The binder covers a patch on an isomerase from Alphaproteobacteria where a helix, nearby loops and several strands meet. Leucines, prolines and aromatic rings make much of this surface nonpolar, with charged side chains among them.

Target sequence: MQIPVYLVDAFADKPLTGNPAAVCPLDRWLPDAVMQSIAAEMNQSETVFFVPRGEGAGTETHRECDVRWFTPTREVDMIGHATLAAGHLLLNRLAPALEEIRFFSSSAEMSVHRENGLLKLQMPALLPAAVEEPDGLSQALGAKPQQVLAAKHYLAVFENADDVLRLRPDFDVLSKLPLPAVIVTAKSQGEDDFVSRFFAPANGVPEDSVSGVAHCCLATFWSSRLGKQQLRGRQLSSRGGTVLCHHDGAKVVLGGNAVVTLEGRISF

The binder is a nanobody (VHH) that starts as: QLQLVESGGGLVQAGGSMRLSCAASRNTFNYQVGWHRQAPGKQRELVAKIYYLGAAYADSVKGRFTISRDNTKNTVYLQMNSLKVEDTAVYYCAAEDLFTGKEYWGQGTQVTVSS

Computed backbone of the complex, before any changes:
Amino acid sequence: MQIPVYLVDAFADKPLTGNPAAVCPLDRWLPDAVMQSIAAEMNQSETVFFVPRGEGAGTETHRECDVRWFTPTREVDMIGHATLAAGHLLLNRLAPALEEIRFFSSSAEMSVHRENGLLKLQMPALLPAAVEEPDGLSQALGAKPQQVLAAKHYLAVFENADDVLRLRPDFDVLSKLPLPAVIVTAKSQGEDDFVSRFFAPANGVPEDSVSGVAHCCLATFWSSRLGKQQLRGRQLSSRGGTVLCHHDGAKVVLGGNAVVTLEGRISF
Amino acid sequence: QLQLVESGGGLVQAGGSMRLSCAASRNTFNYQVGWHRQAPGKQRELVAKIYYLGAAYADSVKGRFTISRDNTKNTVYLQMNSLKVEDTAVYYCAAEDLFTGKEYWGQGTQVTVSS
Repeated sequence: MQIPVYLVDAFADKPLTGNPAAVCPLDRWLPDAVMQSIAAEMNQSETVFFVPRGEGAGTETHRECDVRWFTPTREVDMIGHATLAAGHLLLNRLAPALEEIRFFSSSAEMSVHRENGLLKLQMPALLPAAVEEPDGLSQALGAKPQQVLAAKHYLAVFENADDVLRLRPDFDVLSKLPLPAVIVTAKSQGEDDFVSRFFAPANGVPEDSVSGVAHCCLATFWSSRLGKQQLRGRQLSSRGGTVLCHHDGAKVVLGGNAVVTLEGRISF
Repeated sequence: QLQLVESGGGLVQAGGSMRLSCAASRNTFNYQVGWHRQAPGKQRELVAKIYYLGAAYADSVKGRFTISRDNTKNTVYLQMNSLKVEDTAVYYCAAEDLFTGKEYWGQGTQVTVSS
């Protein structure tokens, strides 16, 4: 049996930058074990599968898909870069008459549309709340944050960008924390409003290159702290990337581009 | 190799309706599939195209023709309503492989619209 597969670099203006995702358009769901095996074979941070919703789902220019995301080892939810990658493929190749794709998972709705030469990924805002620092967080990060907050993930705030850049996390200790992942961030100077890194060792790639879900939290936090709705964030991973953010209360719009680097068929 | 077989053509009176079928030898969900037509003495023209999601139409048939796909039957349809004499043509089903760009064509089916 064969299905199409694409490699797409999300939040990228040129090939071999940003966050690569494997993208598999389907006409119907495959068995879960098969999708998990394909994701393991592709070995990207995530593989995204989607299926069109039926005839009554949307309009001629706005259509709907069900979506699922897999790491090489397990199913995950609310993966922004892979959803941007899927939206890019649909709007530029598979369904070029459309202006917007809405993606539905078991827990979230996201959308991708084109605006001003960029792809725009709409995701829910995640409002972090101040918490006591969990035991082991400073040990895991190798430094003490100025403030710790939590939403879906821990958010650890540092004084400056150099503090974030120099972190050398202990992923074994980090993986034992009550929440599965930690966003680290600091206010920045110059063009960028903030910098970040995202550590999620349970996801098979301990540091994510450019995380959309992290920016749902980062945009919400920094929008309030800086008094700005429009923000520019730089994620300081080895591949790196910049995310344009717009926070409008209930949702965050993340701006970027994507590049298809590989296309083919996978046999199973 | 993808094979395409058209059916459903024939004679119909102006104002009538007709549905063409394009049976494919396998699922075409990852092909760009379309209907083209060639009237006597005219160049072949695109009529309708169906994508993974959504469809596009030539201006001359918008609102009268509808393209659809049934993946369980490996079949693409062209529903033609409010037919006009100028719709008289041989209609061809075509598919383009999105990876290779290779095109596959059916043998065509005649549609004749009488006044």

Every structure and binding outcome here is computed, and none has been measured. Residues are numbered sequentially along each chain, not by an antibody scheme. Each candidate is made from, and compared with, the best design so far, called the template.

## Candidate 1: L98Y

Q: Binder L98, in CDR3, only grazes target L94. What does L98Y do?

A: Predicted binding is about the same, and the template stays. The tyrosine lies against target R93 and L94 and hydrogen-bonds to the L94 backbone, but these added contacts bring no clear gain.

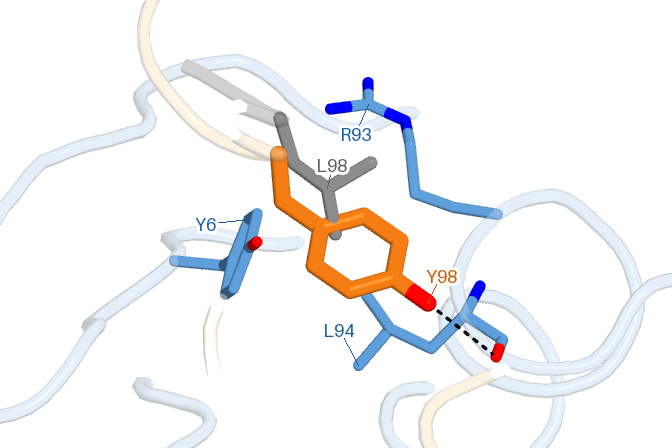
L98Y, with the old side chain gray, the new one orange, and target Y6, R93 and L94 blue. Throughout, dashed lines are the polar contacts of just the one model drawn; the text counts only contacts that most of the models share.

## Candidate 2: F29Y/F99E

Q: Binder F29, in CDR1, touches target P4, L26 and D27, while F99, in CDR3, covers target P4, E263, G264 and R265. How does F29Y/F99E fare?

A: Predicted binding is far weaker, and no reliable bound arrangement emerges. A glutamate near target E263 may be repelled, though either mutation could be responsible.

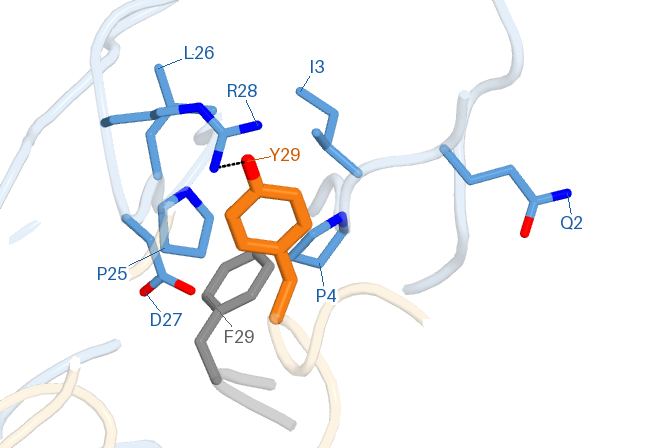
F29Y beside target P4, P25, L26 and D27.

## Candidate 3: F99W

Q: Binder F99 rests on target P4 and the strand from E263 to R265. What happens with F99W?

A: The mutation is predicted to destabilize the complex. Tryptophan keeps only the contact with target E263, which suggests that the larger ring cannot settle into this spot.

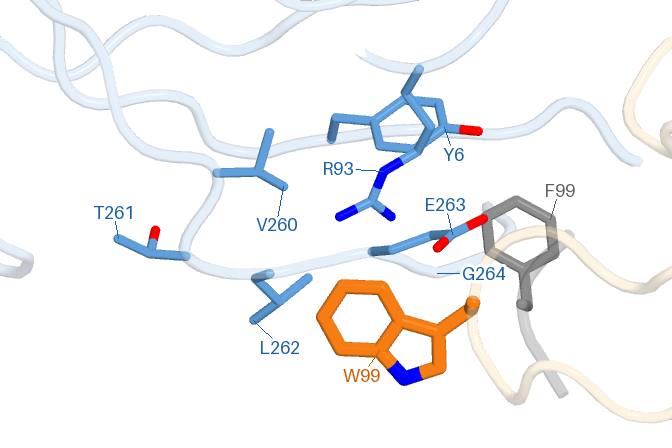
F99W near target Y6, E263 and G264.

## Candidate 4: L98Y/F99S

Q: Binder L98 brushes target L94, and F99 meets target P4 and E263 through R265. What follows from L98Y/F99S?

A: Predicted binding is stronger, and this becomes the template. Binder Y98 sits against target L94, while S99 hardly reaches target E263. Since L98Y alone made little difference, replacing F99 probably matters, at least alongside Y98. The contacts do not explain the gain, though a bulky ring may fit awkwardly at 99.

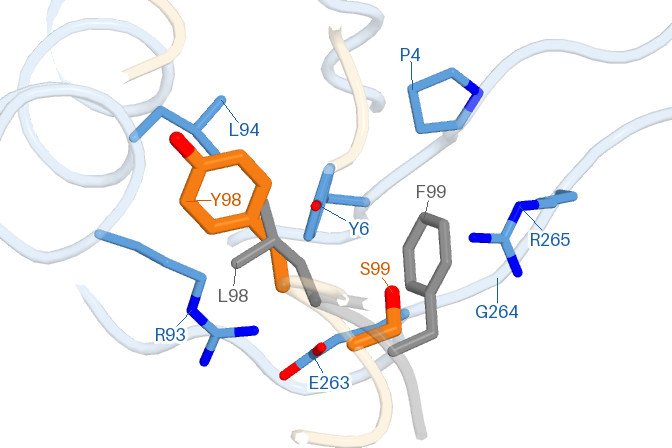
L98Y/F99S among target P4, R93, L94, E263 and R265.

## Candidate 5: F29V/N30L

Q: In CDR1, F29 contacts target P4, L26 and D27, and N30 also touches target P4. What is the effect of F29V/N30L?

A: The pair is predicted to destabilize the complex greatly, leaving the binder's placement uncertain. Valine may be too short to replace the ring, or leucine may suit position 30 poorly.

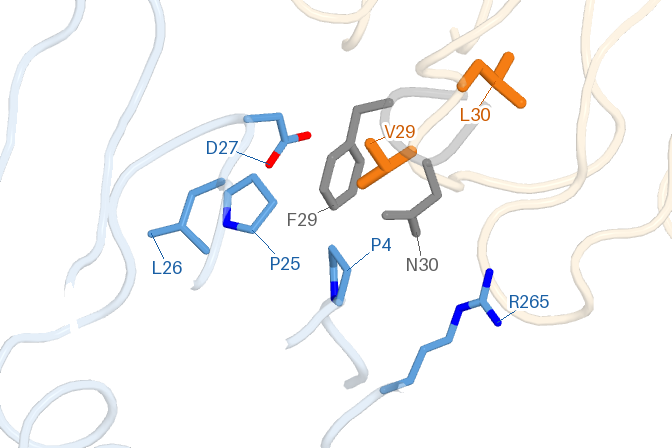
F29V/N30L laid onto the template's pose, by target P4, L26 and D27.

## Candidate 6: Y51Q/Y52H

Q: In CDR2, Y51 rests on target P96. Binder Y52 nestles among target P25, L26, F50, P52, L90 and L94, hydrogen-bonds to the backbones of L26 and F50, and bonds backbone to backbone with L94. What does Y51Q/Y52H do?

A: Predicted binding is much weaker, with no dependable pose. Histidine probably cannot both fill the nonpolar pocket and reach the backbone groups that tyrosine does. Losing the ring at binder position 51 may also contribute.

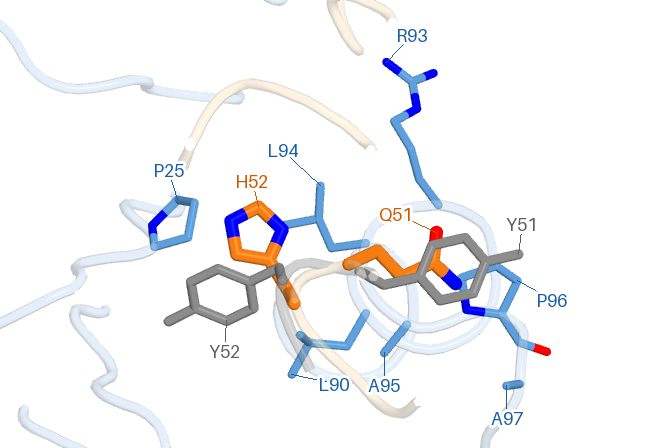
Y51Q/Y52H overlaid on the template's pose, with target P25, L90, L94 and P96.

## Candidate 7: L53W/Y98N

Q: Binder L53, in CDR2, fits against target P52, R63 and L98, and binder Y98 against target L94. How does L53W/Y98N compare?

A: It is predicted to destabilize the complex severely, and its contacts cannot be read with confidence. Tryptophan may crowd the leucine's site, but its effect cannot be separated from that of Y98N.

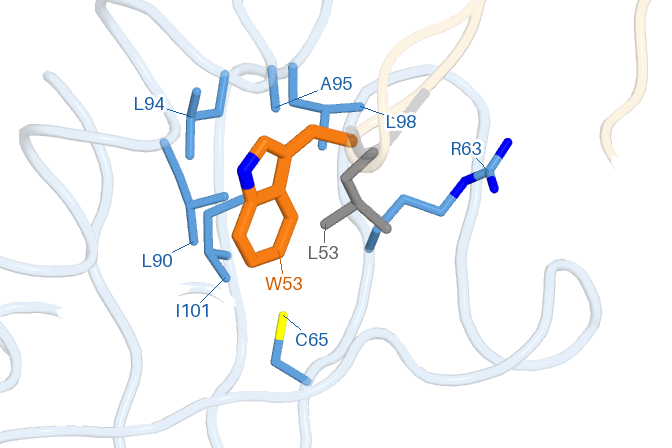
L53W placed on the template's pose, near target R63, C65 and L98.

## Candidate 8: Y51F/A55T

Q: Binder Y51 lies on target P96, and A55, also in CDR2, skims target A97. What comes of Y51F/A55T?

A: Predicted binding is weaker. Binder F51 touches target A95 and P96, and T55 still skims target A97, so the contacts offer no clear explanation. The cost could lie in the missing hydroxyl or the branched threonine.

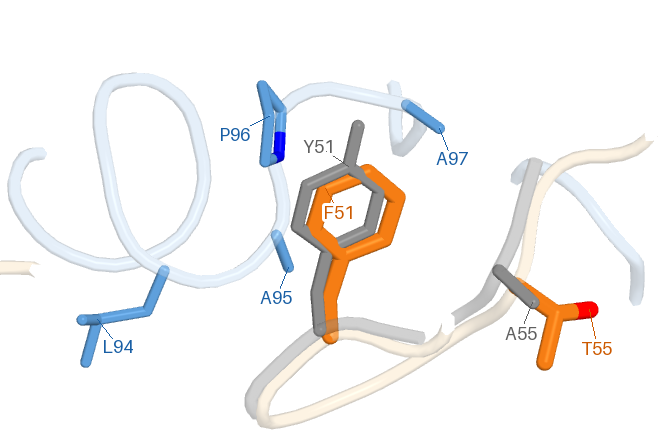
Y51F/A55T alongside target A95, P96 and A97.

## Candidate 9: L53Y

Q: Binder L53 sits among target P52, R63 and L98. What does L53Y do on its own?

A: Predicted binding becomes far weaker, and the binder has no convincing placement. The site seems to suit a compact aliphatic side chain better than a long, rigid ring, which would also fit the result for L53W/Y98N.

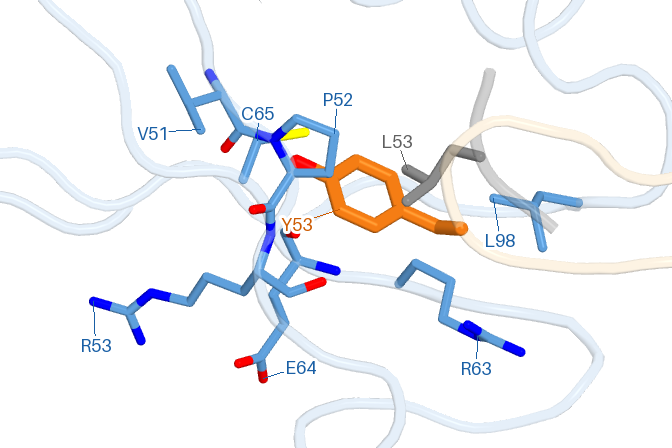
L53Y superimposed on the template's pose, with target P52, R63 and L98.

## Candidate 10: Y51V

Q: Binder Y51 leans on target P96. How does Y51V turn out?

A: This mutation is predicted to destabilize the complex sharply, and no trustworthy pose results. Aromatic rings often stack well on proline, and the short valine probably cannot supply that broad face.

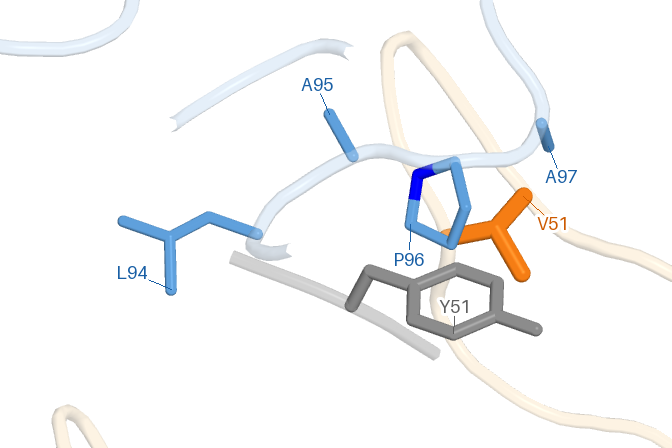
Y51V laid onto the template's pose, beside target A95, P96 and A97.

## Candidate 11: S99I

Q: Binder S99 makes only glancing contact with target E263. What happens with S99I?

A: The mutation is predicted to stabilize the complex and joins Y98 in the template. Isoleucine contacts target P4, Y6, E263, G264 and R265. It likely covers nonpolar surface that serine leaves open, without the bulk of phenylalanine or tryptophan.

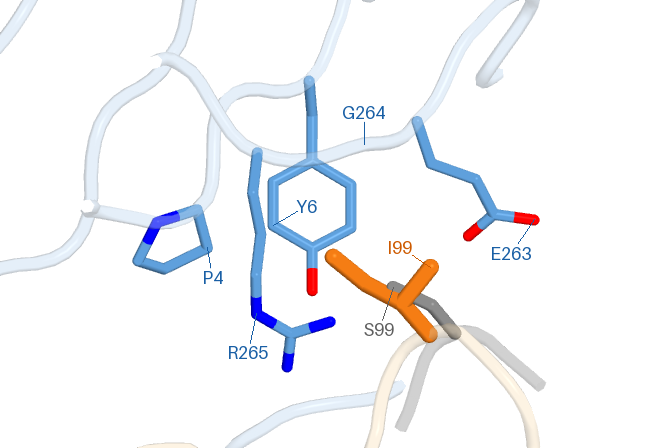
S99I with target P4, Y6, E263, G264 and R265.

## Candidate 12: L53W/I99L

Q: Binder L53 meets target P52, R63 and L98, while I99 spans target P4, Y6 and E263 through R265. What does L53W/I99L bring?

A: Predicted binding is far weaker, with the bound arrangement unresolved. Tryptophan is the likelier cause, since every candidate with a ring at 53 has fared similarly, but I99L is not tested alone.

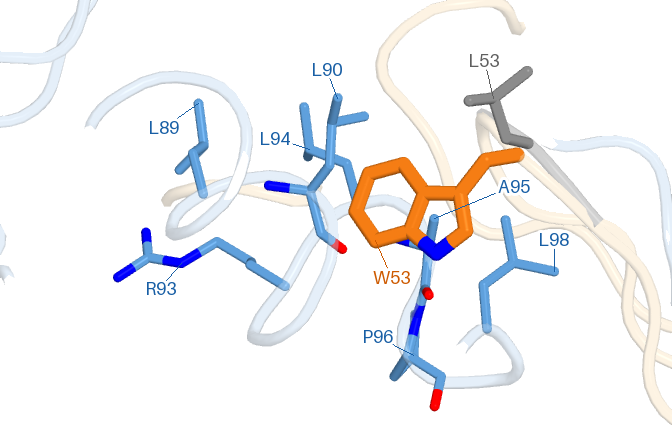
L53W overlaid on the template's pose, near target L90, L94 and L98.

## Candidate 13: Y51L/Y52H

Q: Binder Y51 now touches target P96 and A97, and Y52 keeps its pocket and its hydrogen bonds to the backbone of target L26, F50 and L94. How does Y51L/Y52H fare?

A: Together they are predicted to destabilize the complex greatly, and no reliable pose is found. Leucine at 51 does not rescue H52 any more than glutamine did. The loss of either tyrosine could account for this.

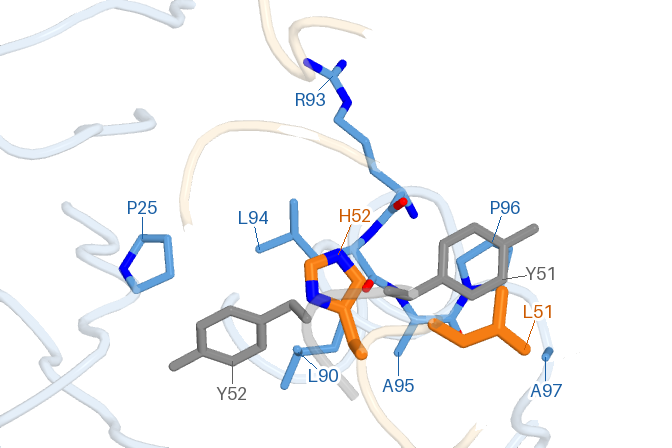
Y51L/Y52H set onto the template's pose, with target P25, L94, P96 and A97.

## Candidate 14: G54S

Q: Binder G54, in CDR2, just reaches target L98. What is the effect of G54S?

A: Predicted binding is much weaker, and the binder cannot be placed confidently. So light a contact does not explain the loss. Glycine may allow a backbone turn or a close approach that a side chain hinders.

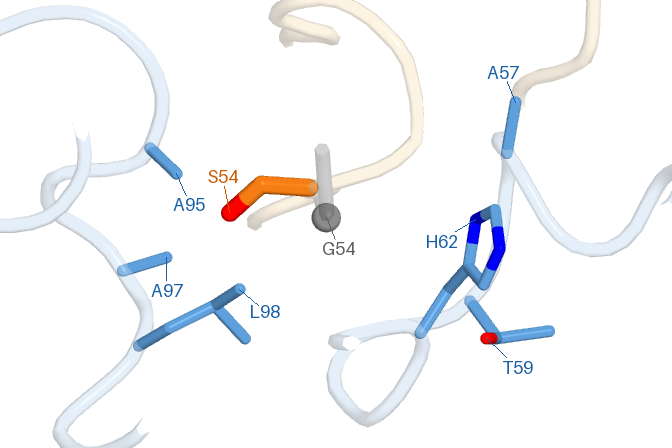
G54S placed on the template's pose, near target H62, A97 and L98.

## Candidate 15: I50T/D97Y

Q: Binder I50, in CDR2, has no consistent target contact, while D97, in CDR3, forms a salt bridge with target R265. What does I50T/D97Y do?

A: It is predicted to destabilize the complex by a large margin. Binder T50 still lacks a lasting contact, and Y97 makes a hydrogen bond to target R265 in place of the salt bridge. Elsewhere, binder N27 loses its hydrogen bond to target D27, Y52 its packing against target L26, and Y98 its contact with target R93. Binder Y51 gains contact with target A95, and Y98 a hydrogen bond to the target L94 backbone. Losing the charge pair plausibly shifts the interface, though I50T could also unsettle CDR2.

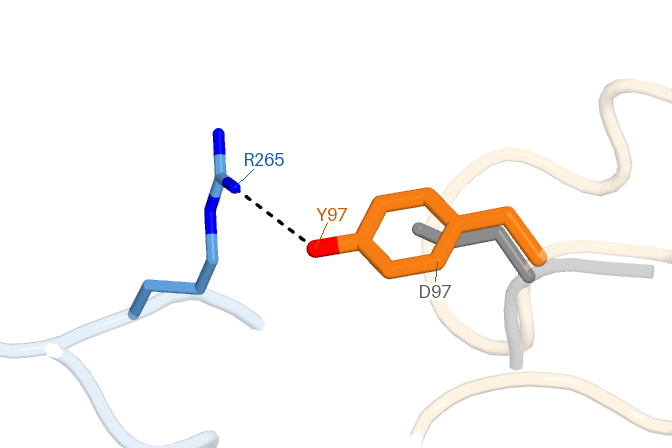
D97Y next to target R265.

## Candidate 16: A55N

Q: Binder A55 lightly touches target A97. What follows from A55N?

A: Predicted binding is essentially unchanged, so the template stays. Asparagine only brushes target E55 and A97, suggesting a position at the margin of the interface.

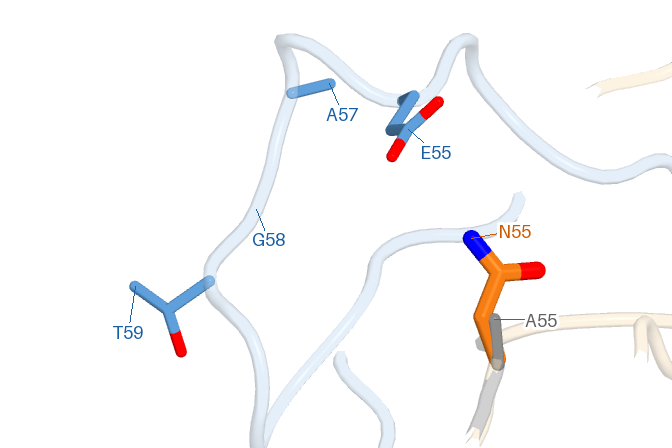
A55N near target E55, A57, G58 and T59.

## The resulting design

The best design overall is candidate 11, which carries L98Y/F99I relative to the start. Its predicted binding is far stronger than the starting design's, and its interface is modelled with confidence.

Final sequence: QLQLVESGGGLVQAGGSMRLSCAASRNTFNYQVGWHRQAPGKQRELVAKIYYLGAAYADSVKGRFTISRDNTKNTVYLQMNSLKVEDTAVYYCAAEDYITGKEYWGQGTQVTVSS

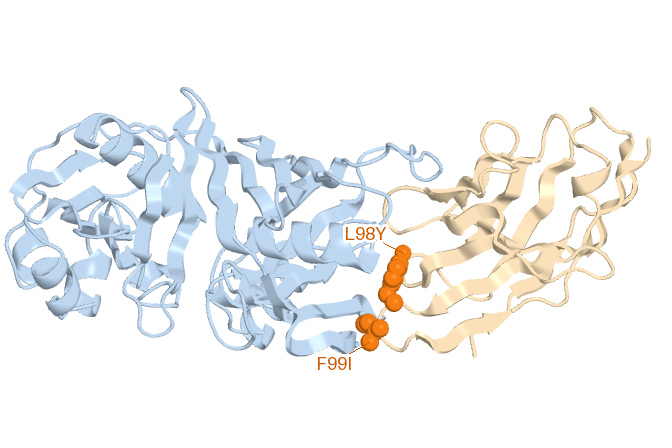
The whole final complex, with the target pale blue, the binder pale orange, and the side chains that differ from the start (L98Y/F99I) as orange spheres.

## What this target wants

The predictions favor a CDR2 centered on Y52, whose ring fills a nonpolar pocket and whose hydroxyl can reach the target backbone, although it was only changed together with Y51. Around it, they favor tyrosine at 51 against target P96, leucine at 53 against target P52, R63 and L98, and glycine at 54.

In CDR3, they favor aspartate at 97 facing target R265, and a medium-sized nonpolar isoleucine at 99 against target P4, Y6 and the E263 to R265 strand. Binder Y98 fits against target R93 and L94 but shows no benefit alone. In CDR1, the best design keeps N27 and F29 against target D27.

The predictions argue against aromatic rings at binder positions 53 and 99, valine at 51, and even a small serine at 54. Paired mutations also suggest caution about replacing binder F29 or removing the charge at 97.